Interviewer: A methionine at the very start of the target chain forms part of this site. The target is TsaE, a tRNA threonylcarbamoyladenosine biosynthesis protein from Bacteroidota: MIELEIYFDYSEIDKAAKKFLEAIDSRKIFAFSGDLGAGKTTFITALCKALGVYETITSPTYSIIQEYKTGENQTIFHIDLYRIKSKQEAIDAGVEDCLLSNELCMVEWPERAPEIFPVSAVFSQMIILSDTKRKLIIQLPA

The starting design is a 66-residue minibinder: NDEDLEEFTEADKRYYEDLQRRLRENPGGGPAVRRLREQYAEILAKLLRYLRDVAPREQREALRQQ

Here is the predicted structure of the unmutated complex.
Amino acid sequence: MIELEIYFDYSEIDKAAKKFLEAIDSRKIFAFSGDLGAGKTTFITALCKALGVYETITSPTYSIIQEYKTGENQTIFHIDLYRIKSKQEAIDAGVEDCLLSNELCMVEWPERAPEIFPVSAVFSQMIILSDTKRKLIIQLPA
Amino acid sequence: NDEDLEEFTEADKRYYEDLQRRLRENPGGGPAVRRLREQYAEILAKLLRYLRDVAPREQREALRQQ
């Protein structure tokens, strides 16, 4: 397991997103832990922008899954597990199907259903350093 | 109390990595693979609890020293 760290100020979030995408290379599943308000959705928005999604990104807290298309017609699933109470709820909502689809998946609150993730998933933790500064800790599978 | 904080040790890291490797080498199904997936889910849950519970505490300590 390789641990990487990215420090950024929000004014540099686009650079941080590109740095993240370079570090994960060909990986498809990106899961983010962190407190409410830590910046997970904001960072996922920056990632989607770097991948060519130009529509507004909002967290799918109630719908659980939202689908986006890049300018090159690649699919991105944005998944929010905040309201999920069990593995079975995640399966019933279609989350496992998304994770097995070989499409890009960006997941918030992975600790709500750890059992559903394949070994290829990249887990990250968003840490608040100040009002405008964050630290992202990235756990790359070996 | 510090006894309630769950560390993710070097042994835990090696176990996590071994389970990932064994699952990659055994992409099929069956009882043995199902048991490997259960073990993997347990160690992954431990990792995610560590990231939730320990990493924020370490960052709060660093901020107090600024």
């Amino acid at each position: 397991m390789i641990e990487l760290e990215i420090y950024f100020d929000y004014s540099e979030i686009d650079k941080a997103a590109k740095k993240f995408l370079e570090a994960i290379d060909s990986r498809k599943i990106f899961a983010f832990s962190g407190d409410l308000g830590a910046g997970k959705t904001t960072f996922i928005t920056a990632l989607c922008k770097a991948l060519g999604v130009y529509e507004t990104i909002t967290s799918p807290t109630y719908s659980i899954i939202q689908e986006y298309k890049t300018g090159e017609n690649q699919t991105i699933f944005h998944i929010d597990l905040y309201r999920i109470k069990s593995k079975q709820e995640a399966i019933d909502a279609g989350v496992e199907d998304c994770l097995l689809s070989n499409e890009l998946c960006m997941v918030e609150w992975p600790e709500r259903a750890p059992e559903i993730f394949p070994v290829s998933a990249v887990f990250s933790q968003m840490i608040i350093l100040s009002d405008t500064k964050r630290k992202l800790i990235i756990q790359l599978p070996a | 109390n510090d006894e309630d904080l769950e560390e993710f040790t070097e042994a835990d890291k090696r176990y996590y990595e071994d389970l990932q490797r064994r699952l990659r080498e055994n992409p099929g199904g069956g009882p043995a693979v199902r048991r490997l997936r259960e073990q993997y889910a347990e160690i992954l849950a431990k990792l995610l609890r560590y990231l939730r519970d320990v990493a924020p505490r370490e960052q709060r300590e660093a901020l107090r020293q600024q």

How do they meet?

Designer: Every structure and binding change here is a computed prediction, not an observation. Binder residues F8, K13, Y16, E17 and L47 gather around that methionine, the target's M1. Binder Q20, L23 and Y40 meet target V119, and the binder's second helix runs past target P114 and F123 toward I127 and L129. Each trial mutates the incumbent, the best binder so far.

Interviewer: How does the variant with L23→T and Y40→M bind compared with the starting design?

Designer: It is predicted to bind more weakly. Binder L23 in helix 1 and Y40 in helix 2 both rest against target V119. A small polar threonine and a flexible methionine may cover that valine less well, though the variant has no reliable pose.

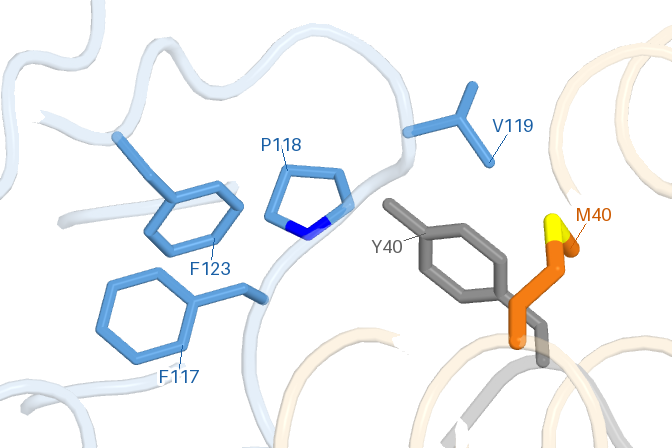
Y40→M is overlaid on the earlier pose, with the old side chain gray, the new one orange, and target F117, P118, V119 and F123 blue. The close-ups each come from a single predicted structure, whose polar contacts are dashed; the text goes by what most predictions agree on, which may be fewer bonds.

Interviewer: Do F8→W and R24→P bring stronger binding than the incumbent's?

Designer: No, predicted binding weakens. The binder's loop residue F8 touches target M1, and R24 hydrogen-bonds to the backbone of target A142. The new contacts are uncertain, but proline cannot donate that bond and may distort helix 1, while tryptophan may crowd the methionine.

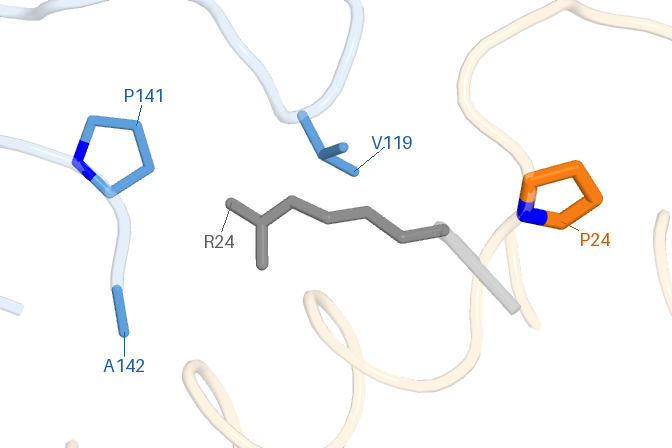
R24→P is shown with target V119, P141 and A142.

Interviewer: Does the variant with K13→L and L51→H show enhanced affinity?

Designer: No, its computed affinity is diminished. Binder K13 in helix 1 lies against target M1 and hydrogen-bonds to its backbone, while L51 in helix 2 grazes target Q125 and Q139. Leucine cannot keep that bond and histidine adds polarity, but without a dependable pose the cause stays open.

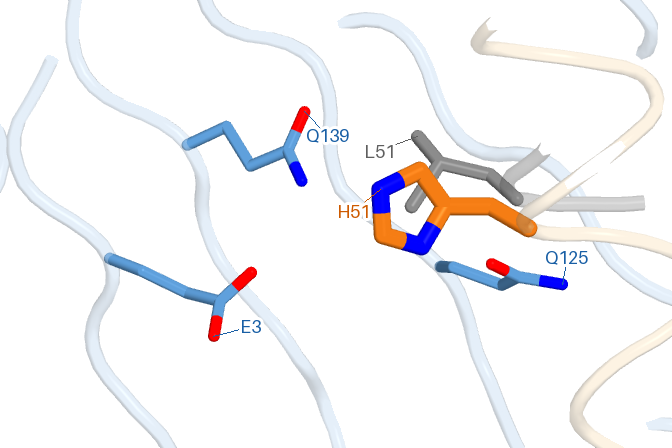
L51→H is shown with target E3, Q125 and Q139.

Interviewer: L23→V with Q59→M: gain, loss, or wash?

Designer: A predicted wash, so the incumbent stays. Binder L23 contacts target V119, and Q59, late in helix 2, contacts target I127. Both replacements are nonpolar and could plausibly serve those nonpolar partners, although their placement is unresolved.

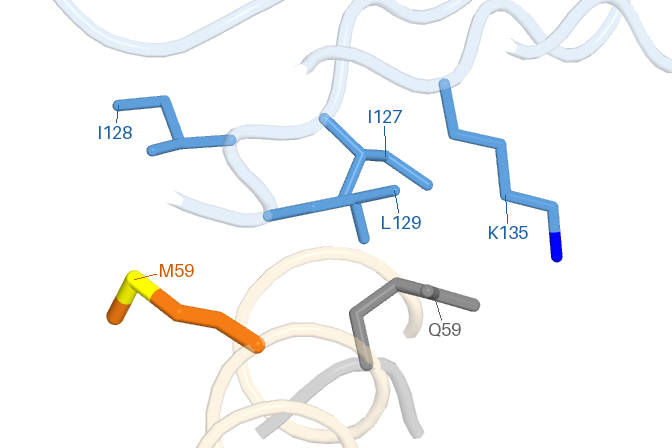
Q59→M is shown with target I127, I128, L129 and K135.

Interviewer: Do K13→M and L51→F give the target a stronger partner?

Designer: No, an equivalent one is expected, and neither mutation is kept. Methionine cannot make K13's hydrogen bond to target M1, so that bond may be dispensable, unless phenylalanine compensates near target Q125 and Q139. No trustworthy pose settles it.

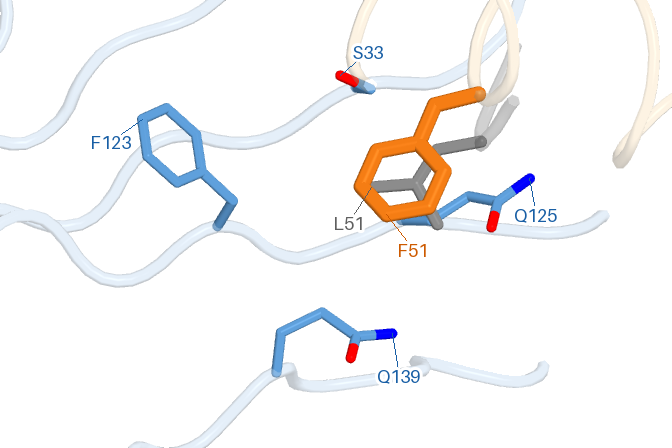
L51→F is shown with target S33, F123, Q125 and Q139.

Interviewer: I need a binder at least as good as the incumbent. Does L44→M with A55→M clear that bar?

Designer: No, it is predicted to fall short. In binder helix 2, L44 sits on target P114 and F123, and A55 just brushes target Q125. The new geometry is uncertain, but methionine may fit the first spot less snugly or be too long for the second.

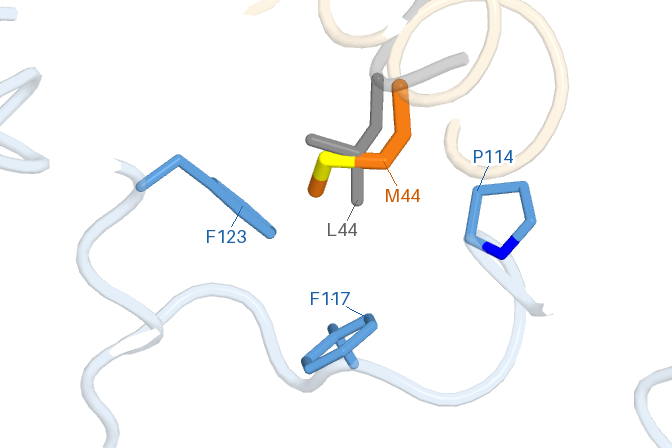
L44→M is shown with target P114, F117 and F123.

Interviewer: How does the variant with R24→E and L63→V compare?

Designer: It is modelled to bind about as the incumbent does, so it is set aside. Binder position 24 trades its hydrogen bond to target A142 for contact with target V119, perhaps an even exchange. Near the end of helix 2, valine touches target L129 as leucine does.

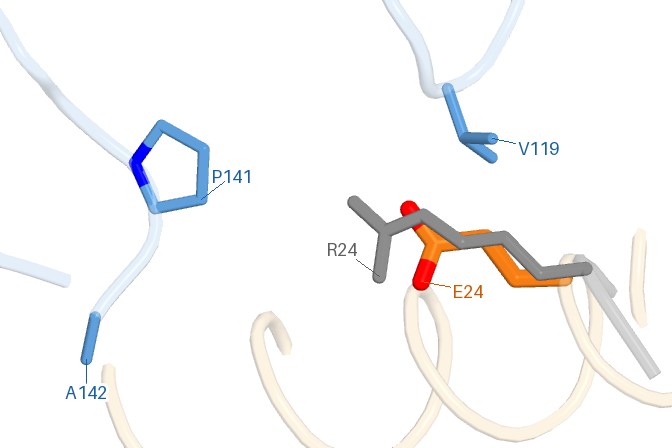
R24→E is shown with target V119, P141 and A142.

Interviewer: Do F8→K and L44→V strengthen binding?

Designer: No, computed binding weakens. Lysine puts a charge where the binder's aromatic ring meets target M1. Valine is shorter than leucine and less suited to a helix, so it may struggle to reach target P114 and F123. Both explanations are inferences, with no firm pose behind them.

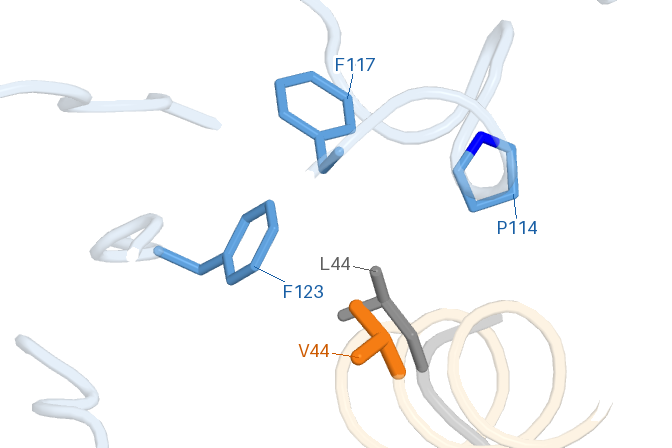
L44→V is overlaid on the earlier pose beside target P114, F117 and F123.

Interviewer: Is affinity enhanced with Q20→F and L44→K?

Designer: No, predicted affinity is diminished. Binder Q20 in helix 1 touches target V119 and P141 and hydrogen-bonds to the V119 backbone, a bond phenylalanine cannot make. Lysine would bring charge onto the target's nonpolar P114 and F123. Either could hurt, and the variant cannot be placed reliably.

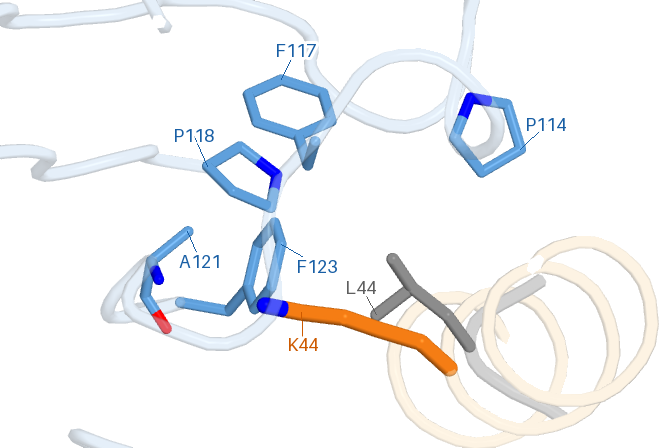
L44→K is overlaid on the earlier pose beside target P114, F117, P118, A121 and F123.

Interviewer: A quick check on L23→A with L48→M: gain, loss, or wash?

Designer: A predicted loss. Alanine removes most of the side chain that meets target V119. Methionine replaces a helix 2 leucine nestled among target P110, E111, P114 and F123. Looser packing at either spot is plausible, though the new contacts are unknown.

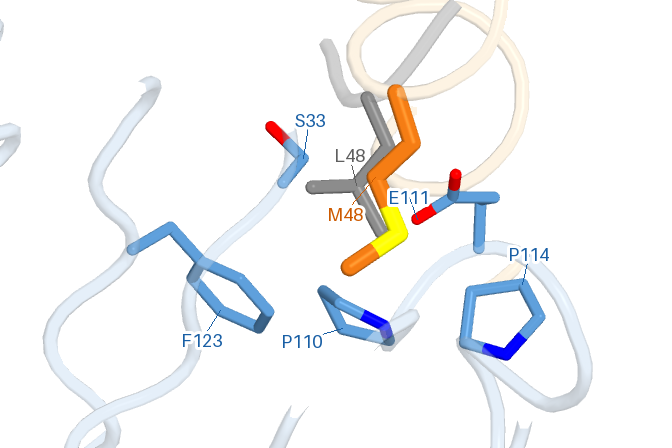
L48→M is shown with target S33, P110, E111, P114 and F123.

Interviewer: Could D53→S and Q59→E give the target a stronger partner?

Designer: Yes, a stronger one is predicted, and both mutations pass into a new incumbent. Binder position 53 in helix 2 has no stable target contact before or after. Where Q59 touches target I127, E59 lies against target I128 and hydrogen-bonds to its backbone, despite the like charge of target D35 nearby. That bond may anchor the helix end, but neither mutation is tested alone.

Elsewhere, binder A55 and E58 gain contact with target Q125 and I127 respectively, and Q20 moves its hydrogen bond from target V119 to A142. Binder L48 loses target P114, and L63 loses target L129.

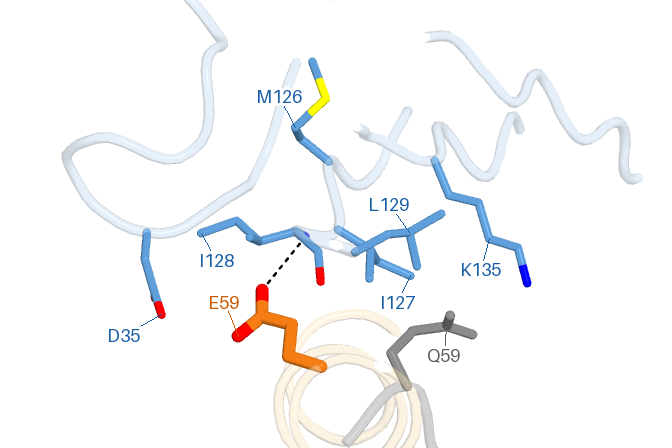
Q59→E is shown with target D35, M126, I127, I128, L129 and K135.

Interviewer: Does R22→L with A32→Y at least match this new incumbent?

Designer: No, it falls short in the prediction. Neither binder position, 22 in helix 1 or 32 in helix 2, steadily touches the target in either design. Binder Q20 loses its bond to target A142, and A55 its contact with target Q125, so the effect may be indirect.

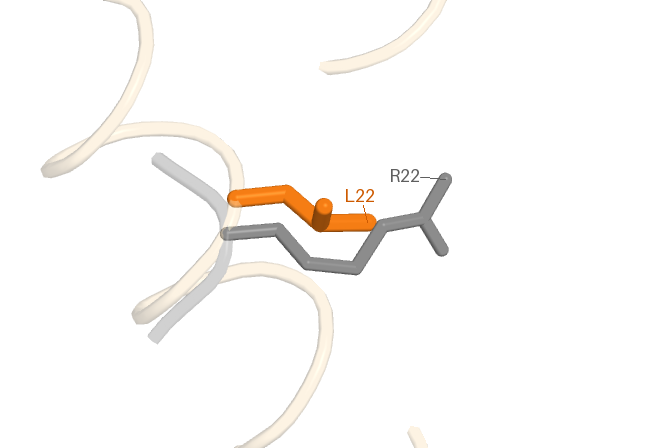
R22→L is shown with no target residue close enough to draw.

Interviewer: Describe how the variant with Q20→M and E59→P binds.

Designer: Far more weakly than the incumbent, by prediction. Binder Q20 and E59 hydrogen-bond to the target backbone at A142 and I128 respectively. Neither replacement is suited to those bonds, and proline may also disrupt helix 2, though there is no credible pose to inspect.

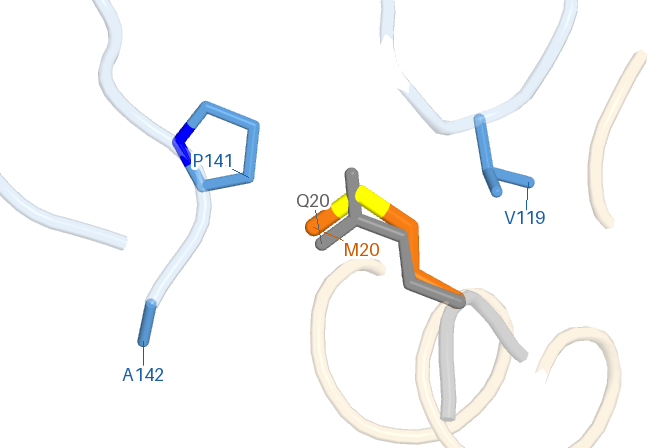
Q20→M is shown with target V119, P141 and A142.

Interviewer: Do L51→S and E59→N bring about stronger binding?

Designer: No, modelled binding weakens greatly. In the incumbent, L51 rests on target Q139, and serine offers much less surface. Asparagine is shorter than glutamate and may miss the backbone of target I128. The variant's pose is uncertain, as is each mutation's share.

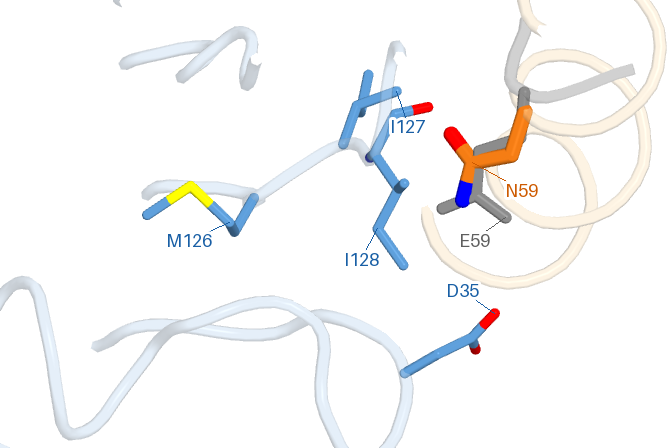
E59→N is shown with target D35, M126, I127 and I128.

Interviewer: Does the variant with L44→K and L48→P show enhanced affinity?

Designer: No, expected affinity is sharply diminished. These two binder leucines together cover target P110, E111, P114 and F123. No clear pose emerges, but a charge on that patch and a proline in mid-helix could spoil both the packing and the helix supporting it.

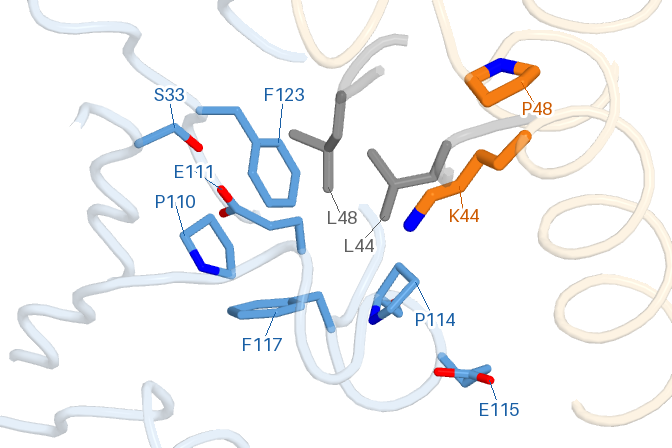
L44→K and L48→P are overlaid on the earlier pose near target P110, E111, P114 and F123.

Interviewer: E3→P with P56→R: gain, loss, or wash?

Designer: A large predicted gain, and this variant becomes the incumbent. Neither binder position holds a steady target contact before or after, so direct contacts don't explain it. Binder L51 gains target Q125, and A55 and E59 gain target I127, while Q20 loses target P141 and A45 loses target P114. Removing a proline may let helix 2 settle along the target's strand, but the new proline in the opening loop could also contribute.

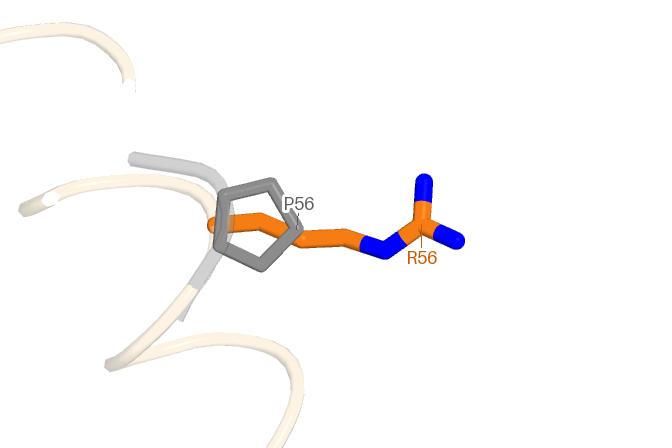
P56→R is shown with no target residue near enough to draw.

Interviewer: Which design is best overall?

Designer: That one, predicted to bind far better than the start, with a confidently modelled interface. It carries E3→P, D53→S, P56→R and Q59→E: NDPDLEEFTEADKRYYEDLQRRLRENPGGGPAVRRLREQYAEILAKLLRYLRSVARREEREALRQQ

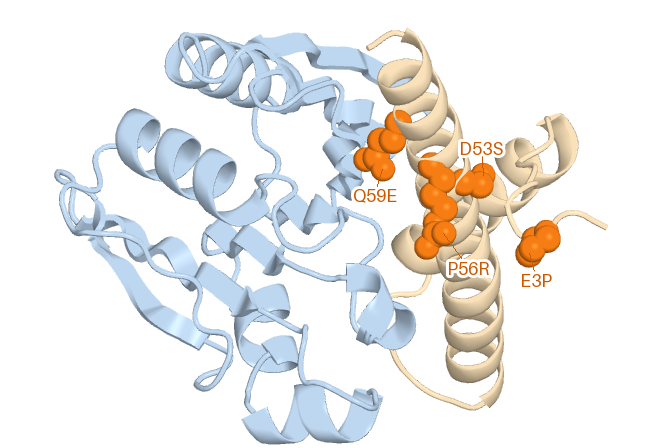
The final complex shows the target in pale blue and the binder in pale orange, with side chains that differ from the start as orange spheres.

Interviewer: What does this target want from a binder?

Designer: The mutations come in pairs, so single-position lessons are tentative. The predictions favor leucines at binder 44 and 48, over the target's P110, P114 and F123 patch, since every variant replacing either fares worse. Around target V119, they favor keeping binder Q20 and Y40, with leucine or valine at 23. Around target M1, they favor binder F8 and a long side chain such as lysine or methionine at 13.

Along the target strand from Q125 to I128, they favor a large nonpolar residue at binder 51, a small one at 55, and glutamate at 59 reaching the target backbone. In the final model, binder E58 also forms a salt bridge with target K135. The predictions argue against charge on the nonpolar patches, against trimming binder 23 or 51 to very small or polar side chains, and against proline within either helix.